Antibody Fv designs against a putative zinc ribbon domain-containing protein

Target, a putative zinc ribbon domain-containing protein (residues unprefixed): MKQCIACGIPMKKPEDFAMGDTEKEYCKYCSRPDGTMQSYDEKLKSLTGFILKTQGLDENTAKAAAKSMMSKLPAWENID

Starting Fv (heavy chain H: and light chain L:, each numbered sequentially): VH: EVQLQQSGAELVRPGALVKLSCKASGFTFINSFMHWVKQRPEQGLEWIGWIRPLKGETIYDPRFRGKASITADTSSNTAYLQLSSLTSEDAAVYYCATYKYSFDDATSYWGQGTTLTVSA VL: DIQMTQSPSSLFASLGGKVTITCKASQDIFNFLAWFQHKPGKGPRLLIHYASNLAPGIPSRFSGSGSGRDYSFSISNLEPEDIATYYCLQDFDVYTFGGGTKLEIK

Predicted complex (target, then binder):
């Protein structure tokens, strides 16, 4: 079962893929309206915001957690 | 704005065939997934199937194979649900729906529902 | 075929209170679980997707959690507008609704 390279969720149905395109390596949640993958900075911003809403952490701690989570994913693992 | 406008209430006889419509606006219909859902008071919500208008690809819940046929007309941005060999079990409210996704979010859009009555 | 068992089938609760509804899948659905609110005369409303993510515009007093086969949905600080029927939906392999939970508030 394929996993989104940008967020790690499984992609089984065509609807799970960006633009419904099963050749894409990233999911519907990680695509821009034109079907391109969100950038590192876009994903970092959205994931930091999610952590702030759900975990009650300060912004610097939430951002560090988001970076740590992203560093384990194929789309982001080579970012220095 | 996203809108799904469904056809009006239907009163039909057992054994007949009916075709319900769902006209879409406010989004790119051809690349969407258009869902149909059945609602009966005692059985709740039941997913029927979806269509992807781009190539006409459909998937159905096994319970609706042979009962339901979903089609789309990309020139009018309209999805259709056809129900055959109608019985009292088919009397329900039918909804069309679609989803729009953005970064880590989802929003669902639903039509107003079409009431189907089956009378002897 | 994935089966969804939703409990309870009905609930009574007080304004300002909290309720919890559960759904159990017949197999692992990998957090592909949504929660919907349905009121008479209207189409269903998406509250939560991917087990725990609130849809846009949904108040934070709604929450979802779980993994594997076992999922929970809670409403805290109950308000009169929360009177509705609630459904889980698995969207891992095709789509299957749970049986629904009718919520009534005194």
């Amino acid at each position: 079962m394929k996993q989104c390279i940008a967020c790690g969720i499984p992609m089984k149905k065509p609807e799970d893929f960006a633009m419904g395109d099963t050749e894409k390596e990233y999911c519907k949640y990680c695509s821009r309206p034109d079907g391109t993958m969100q950038s590192y900075d876009e994903k970092l911003k959205s994931l930091t915001g999610f952590i702030l809403k759900t975990q009650g952490l300060d912004e610097n701690t939430a951002k560090a957690a988001a970076k740590s989570m992203m560093s384990k994913l194929p789309a982001w693992e080579n970012i220095d | 704005e996203v809108q799904l406008q469904q056809s009006g209430a239907e009163l039909v006889r057992p054994g007949a065939l009916v075709k319900l419509s769902c006209k879409a606006s406010g989004f790119t219909f051809i690349n969407s997934f258009m869902h149909w859902v059945k609602q009966r008071p005692e059985q709740g919500l039941e997913w029927i199937g979806w269509i992807r208008p781009l190539k006409g690809e459909t998937i159905y819940d096994p319970r609706f194979r042979g009962k339901a046929s979903i089609t789309a007309d990309t020139s009018s941005n309209t999805a259709y649900l056809q129900l055959s060999s109608l019985t009292s079990e088919d009397a329900a409210v039918y909804y069309c729906a679609t989803y729009k996704y953005s970064f880590d979010d989802a929003t669902s859009y639903w039509g107003q529902g079409t009431t189907l009555t089956v009378s002897a | 075929d994935i089966q969804m068992t939703q409990s309870p089938s009905s609930l009574f609760a007080s304004l300002g209170g909290k309720v919890t509804i559960t759904c159990k899948a017949s197999q692992d659905i990998f957090n592909f679980l949504a929660w919907f609110q349905h009121k008479p005369g209207k189409g269903p409303r998406l509250l939560i997707h991917y087990a725990s993510n609130l849809a846009p515009g949904i108040p934070s007093r709604f929450s979802g959690s779980g993994s594997g086969r076992d999922y929970s949905f809670s409403i805290s600080n109950l308000e009169p507008e929360d009177i509705a029927t609630y459904y889980c939906l698995q969207d891992f392999d095709v789509y299957t609704f749970g049986g629904g939970t009718k919520l009534e508030i005194k």

All structures and binding outcomes here are computed predictions, not measurements.

The first mutant is H:Y101A, and predicted binding to the target drops sharply. In the starting design, which serves as the baseline, this CDR-H3 tyrosine lies against target K28 and Y29. With alanine there, the Fv cannot be placed on the target with confidence. A methyl group is probably too small to cover the surface that the ring occupied.

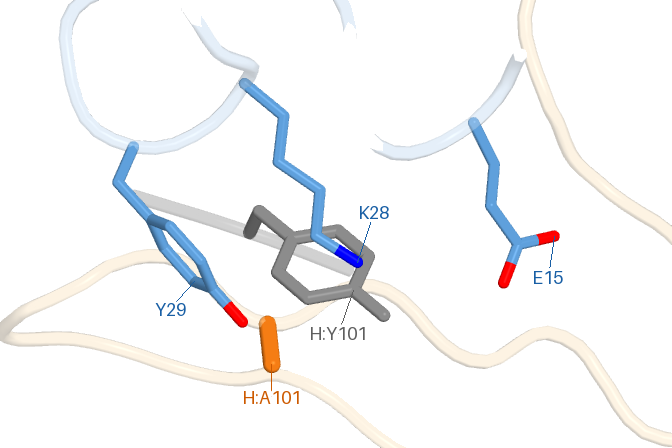
H:Y101A near target E15, K28 and Y29, with the old side chain in gray, the new one in orange and target residues in blue. Only one of the repeated predictions is pictured each time, with dashes for its possible hydrogen bonds; only those that persist from model to model count as bonds in the text.

Against the baseline, the L:Y95F mutant loses heavily on predicted affinity. This CDR-L3 tyrosine rests on target K13 and hydrogen bonds to E15. Phenylalanine lacks only the hydroxyl, yet no reliable complex emerges, which suggests that the bond to the E15 carboxylate is an important anchor.

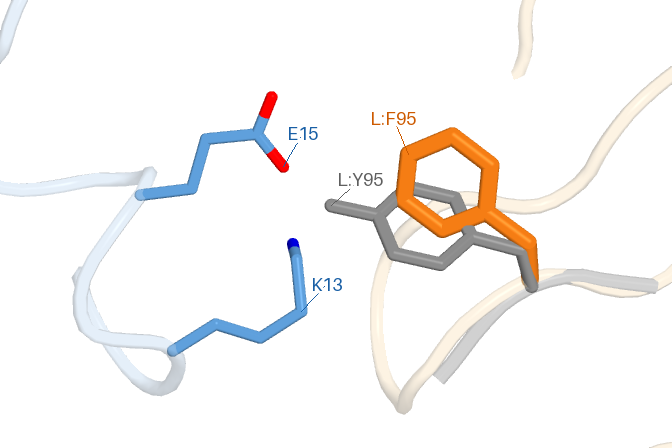
L:Y95F overlaid on the baseline pose, beside target K13 and E15.

What H:Y101E/H:D105R/L:D91N does is greatly reduce predicted binding. In the baseline, H:Y101 covers target K28 and Y29, H:D105 only grazes Y29, and L:D91 makes a backbone hydrogen bond to K13. The mutant's binding mode is uncertain. Losing the H:Y101 ring could be enough, given the alanine result, but the three replacements cannot be separated.

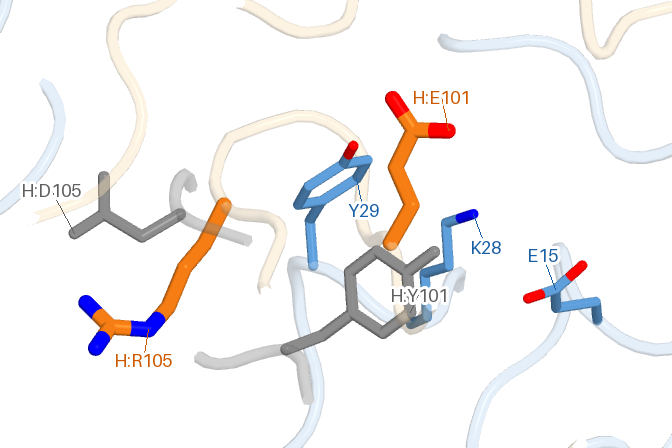
H:Y101E/H:D105R overlaid on the baseline pose, with target E15, K28 and Y29.

The H:F103K mutant is expected to bind the target far less avidly than the baseline. The CDR-H3 phenylalanine sits against target R32, Q38 and E42, and the lysine version finds no convincing fit. Although these neighbors are polar, their methylene groups and flat ends offer a ring somewhere to pack. A flexible lysine presumably fills that space poorly and may be repelled by R32.

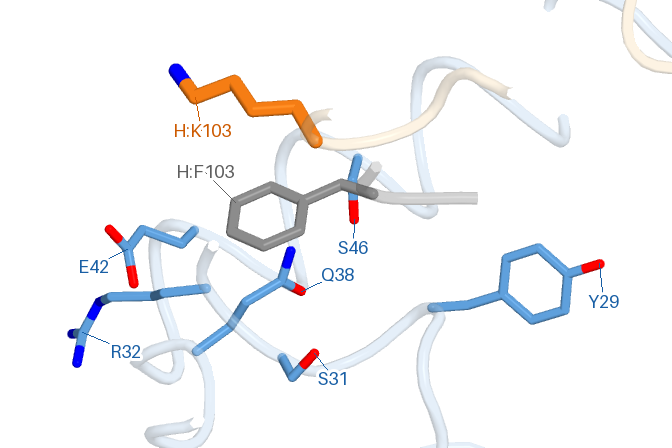
H:F103K among target S31, R32, Q38 and E42.

With L:F32E/L:F92Y/L:V94L, modelled binding falls steeply. Beforehand, L:F32 in CDR-L1 touches target P10, while in CDR-L3 L:F92 meets M1 and K12 and L:V94 hardly reaches K13. The new arrangement is too uncertain to read contacts from. A carboxylate next to the nonpolar P10 ring is a plausible cost, though it is not tested alone.

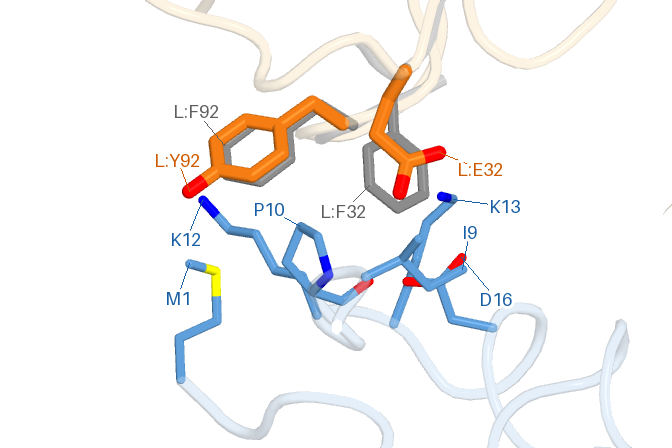
L:F32E/L:F92Y near target M1, I9, P10 and K12.

Against the baseline, the H:F103Y mutant wins on predicted affinity. Tyrosine keeps the contacts with target R32 and Q38, exchanges E42 for P33, and adds a backbone-to-backbone hydrogen bond with S31. Its neighbors gain too, as H:S102 settles against R32 and P33 and H:D104 against S46. Since the new bond involves the main chain, the benefit seems to come from a better-seated CDR-H3, with no bond evident for the added hydroxyl itself. This mutant becomes the baseline.

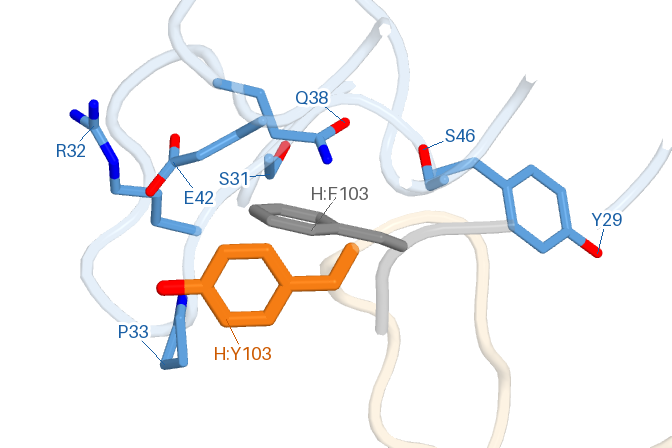
H:F103Y with target S31, R32, P33, Q38 and E42.

What H:E57D/L:F32I/L:V94L does is boost predicted binding. Locally, little changes: position H:57 in CDR-H2 has no lasting contact with either side chain, L:I32 lies on target P10 as phenylalanine did, and L:L94 still only brushes K13. Elsewhere, H:W50 now meets P14, L:F92 reaches P10 and L:D91 forms a salt bridge with K28, while L:H49 loses its hydrogen bond to Y29. The smaller, still hydrophobic isoleucine may let nearby loops move closer, but no single replacement can take the credit. All three are carried into the baseline, joining H:F103Y.

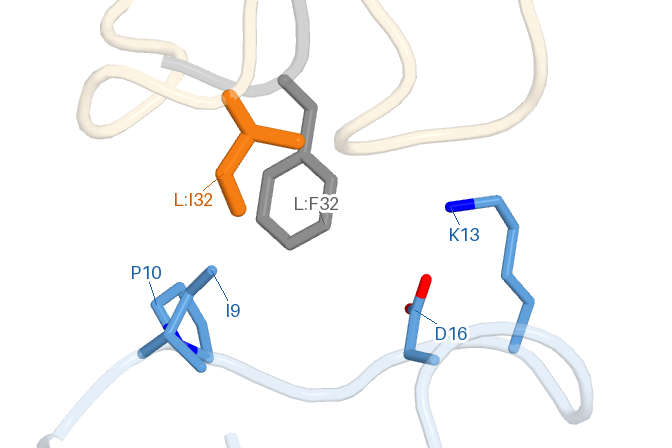
L:F32I beside target I9, P10, K13 and D16.

The H:S102T/H:Y103H/L:H49W mutant is predicted to bind less avidly than this baseline. Each new residue does much of its predecessor's job. Threonine stays on target R32 and P33, and the framework tryptophan stays on Y29. Histidine retains R32, Q38 and the backbone bond to S31, picking up C30 and E42 but giving up P33 and the baseline's backbone bond to Y29. The likelier cost is at the unchanged H:D104, which loses its own backbone bond to Y29, its salt bridge with K43 and its hydrogen bond to S46. New contacts of H:R52 with P14 and L:Y50 with Y29 apparently do not compensate.

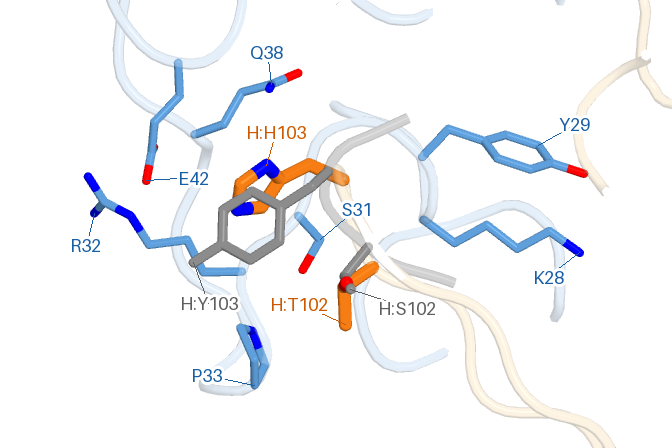
H:S102T/H:Y103H with target Y29, S31, R32, P33 and Q38.

With H:H35D/L:F30M/L:S52D, computed binding drops a long way. In the baseline, H:H35 in CDR-H1 hydrogen bonds to target E15, L:F30 in CDR-L1 covers M1 and P10, and L:S52 in CDR-L2 skims F50. No dependable pose is found for the mutant. An aspartate facing E15 would turn a hydrogen bond into a meeting of like charges, making H:H35D a natural suspect, although the other two may contribute.

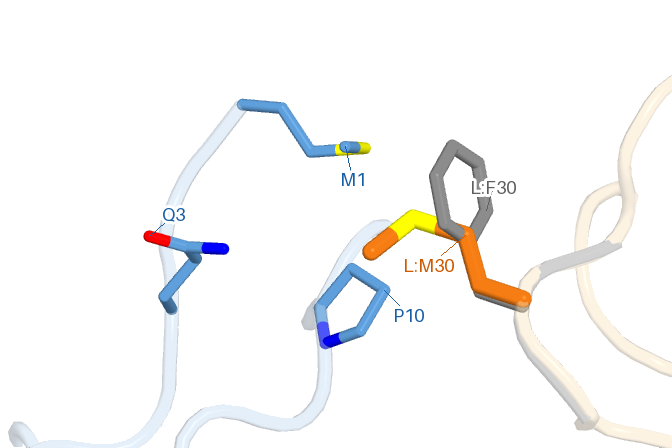
L:F30M overlaid on the baseline pose, near target M1, Q3 and P10.

Against the baseline, H:S102P/H:D104N/L:F92N loses by a wide margin on computed affinity. Proline gives up the serine's hold on target R32 and P33. H:N104 keeps the backbone bond to Y29 but has neither the aspartate's salt bridge with K43 nor its hydrogen bonds to Q38 and S46, consistent with that site preferring a negative charge. L:N92 makes only glancing contacts where phenylalanine lay across M1, P10 and K12. Both chains lose contact, and the penalty may well be shared.

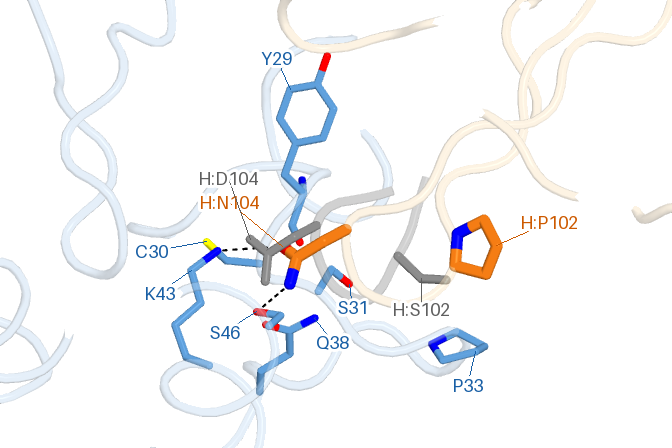
H:S102P/H:D104N with target Y29, P33, Q38, K43 and S46.

What H:Y101F does is reduce predicted binding. Phenylalanine lies against target K28 and Y29 just as tyrosine does, so the contacts do not explain the loss. Taken with the larger drop for alanine on the earlier baseline, the result suggests that the ring does much of the work and that the hydroxyl adds something further.

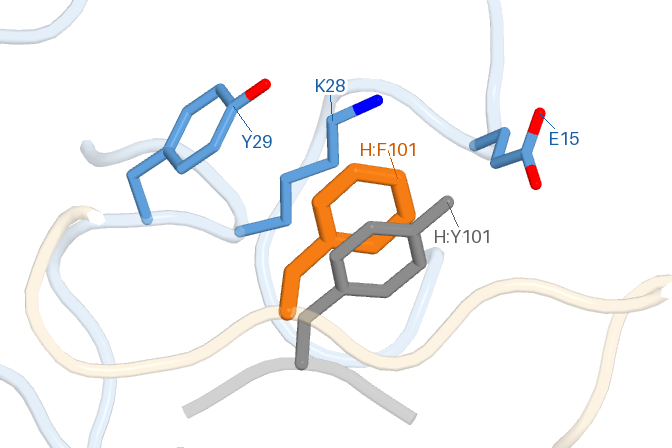
H:Y101F near target E15, K28 and Y29.

The H:Y103P mutant is predicted to bind less avidly than the baseline. Proline touches target S31, R32 and Q38, but the P33 contact and the backbone bonds to Y29 and S31 disappear. H:S102 also comes away from R32 and P33, and L:N53 from target F50. Proline has no amide hydrogen and restricts the main chain, which probably spoils the pairing between CDR-H3 and this target loop.

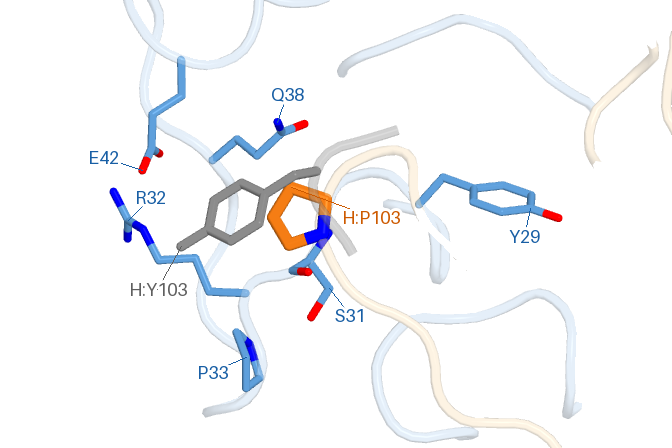
H:Y103P with target Y29, S31, R32, P33 and Q38.

With H:Y103H/L:Y50D/L:Y95M, modelled binding drops sharply. Three interface tyrosines go at once: H:Y103 on target R32, P33 and Q38, L:Y50 of CDR-L2 on I9, and L:Y95 on K13 and E15. The resulting complex is poorly defined. Methionine cannot supply the hydroxyl that L:Y95F suggests is important, and aspartate is a poor partner for the hydrophobic I9, so several causes are plausible.

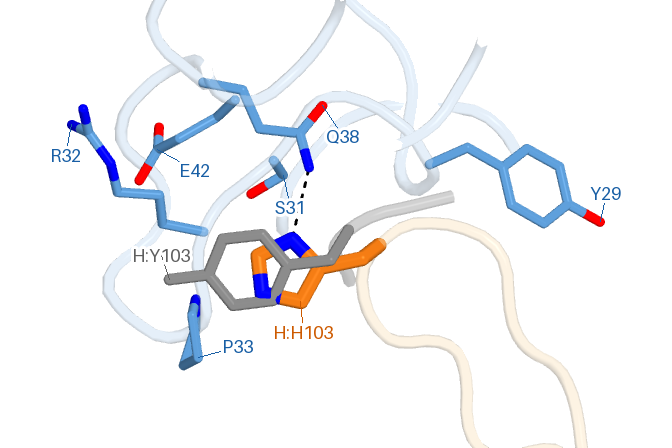
H:Y103H among target Y29, S31, R32, P33 and Q38.

Against the baseline, H:F33Y/H:Y101F/H:D105E loses heavily on predicted affinity. H:F33 in CDR-H1 spans target P14, E15 and G20, whereas tyrosine there touches only E15. H:F101 keeps K28 but not Y29, and H:E105 lacks even the aspartate's faint contact with Y29. The bond from H:H35 to E15 and the H:S102 contacts with R32 and P33 also go, although L:F92 gains a backbone bond to K13. Because H:Y101F alone costs less, the other replacements probably add to the damage, perhaps through the new hydroxyl crowding the E15 site.

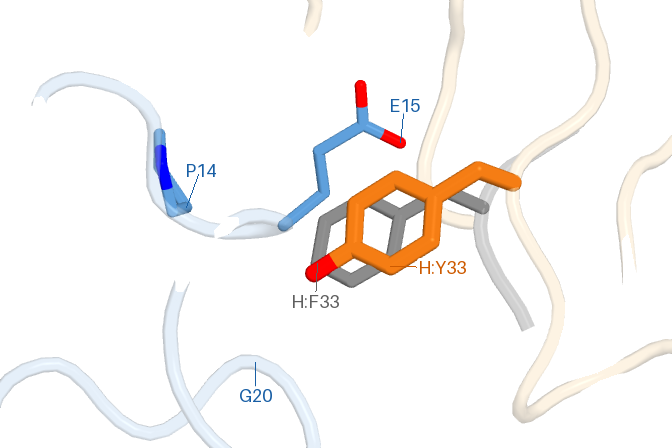
H:F33Y beside target P14, E15 and G20.

What L:I32Y/L:D91N/L:Y95I does is cut predicted binding severely. In the baseline, L:I32 rests on target P10, L:D91 bonds to K13 and pairs with K28, and L:Y95 engages K13 and E15. The mutant yields no trustworthy placement. Asparagine cannot form the salt bridge and isoleucine cannot donate a side-chain hydrogen bond to E15, either of which could account for the loss. The effect of the bulkier residue at L:32 is unresolved.

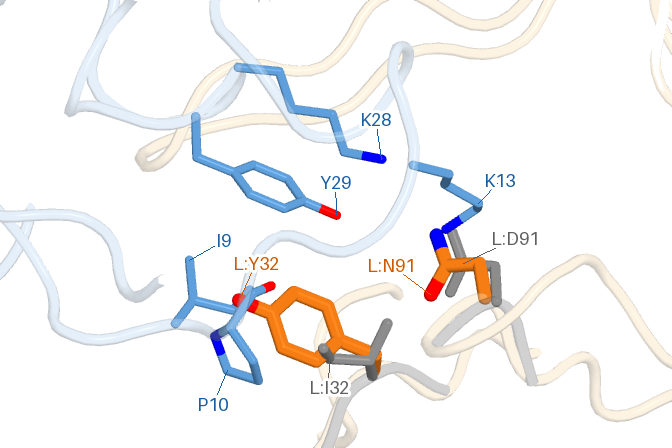
L:I32Y/L:D91N overlaid on the baseline pose, with target P10, K13, K28 and Y29.

The best design overall is H:E57D/H:F103Y/L:F32I/L:V94L, predicted to bind far better than the starting Fv and with a confidently modelled interface.

Its sequence: VH: EVQLQQSGAELVRPGALVKLSCKASGFTFINSFMHWVKQRPEQGLEWIGWIRPLKGDTIYDPRFRGKASITADTSSNTAYLQLSSLTSEDAAVYYCATYKYSYDDATSYWGQGTTLTVSA VL: DIQMTQSPSSLFASLGGKVTITCKASQDIFNILAWFQHKPGKGPRLLIHYASNLAPGIPSRFSGSGSGRDYSFSISNLEPEDIATYYCLQDFDLYTFGGGTKLEIK

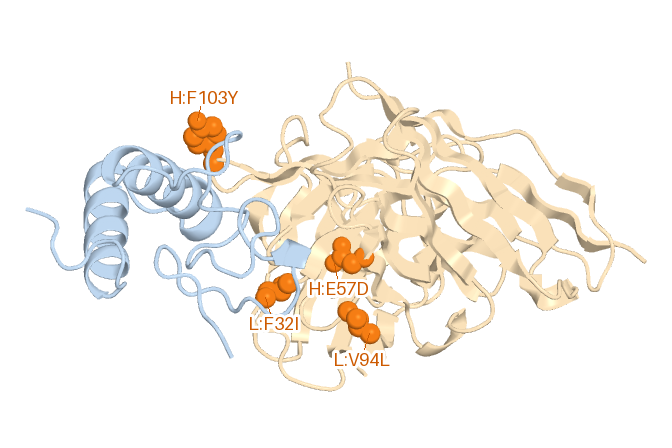
The whole final complex, with the target in pale blue, the Fv in pale orange and the side chains that differ from the start as orange spheres.

The predictions favor a CDR-H3 that pairs its backbone with target Y29 and S31. It does best with tyrosine at H:101 against K28 and Y29, tyrosine at H:103 against R32, P33 and Q38, and aspartate at H:104 to meet Q38, K43 and S46. A second anchor surrounds target E15, where L:Y95 and H:H35 supply hydrogen bonds while the rings of H:F33 and H:W50 cover the adjacent P14. Target M1, I9 and P10 appear to suit hydrophobic or aromatic partners, provided by L:F30, L:I32, L:Y50 and L:F92, and the acidic L:D91 and L:D93 pair with K28 and K12 respectively.

Single replacements argue most directly against removing the hydroxyl of L:Y95, trimming H:Y101, or putting lysine or proline at H:103. More tentatively, since the evidence comes from combined replacements, the predictions also disfavor neutralizing H:D104 or L:D91, enlarging H:F33, and placing acidic side chains opposite target E15, I9 or P10.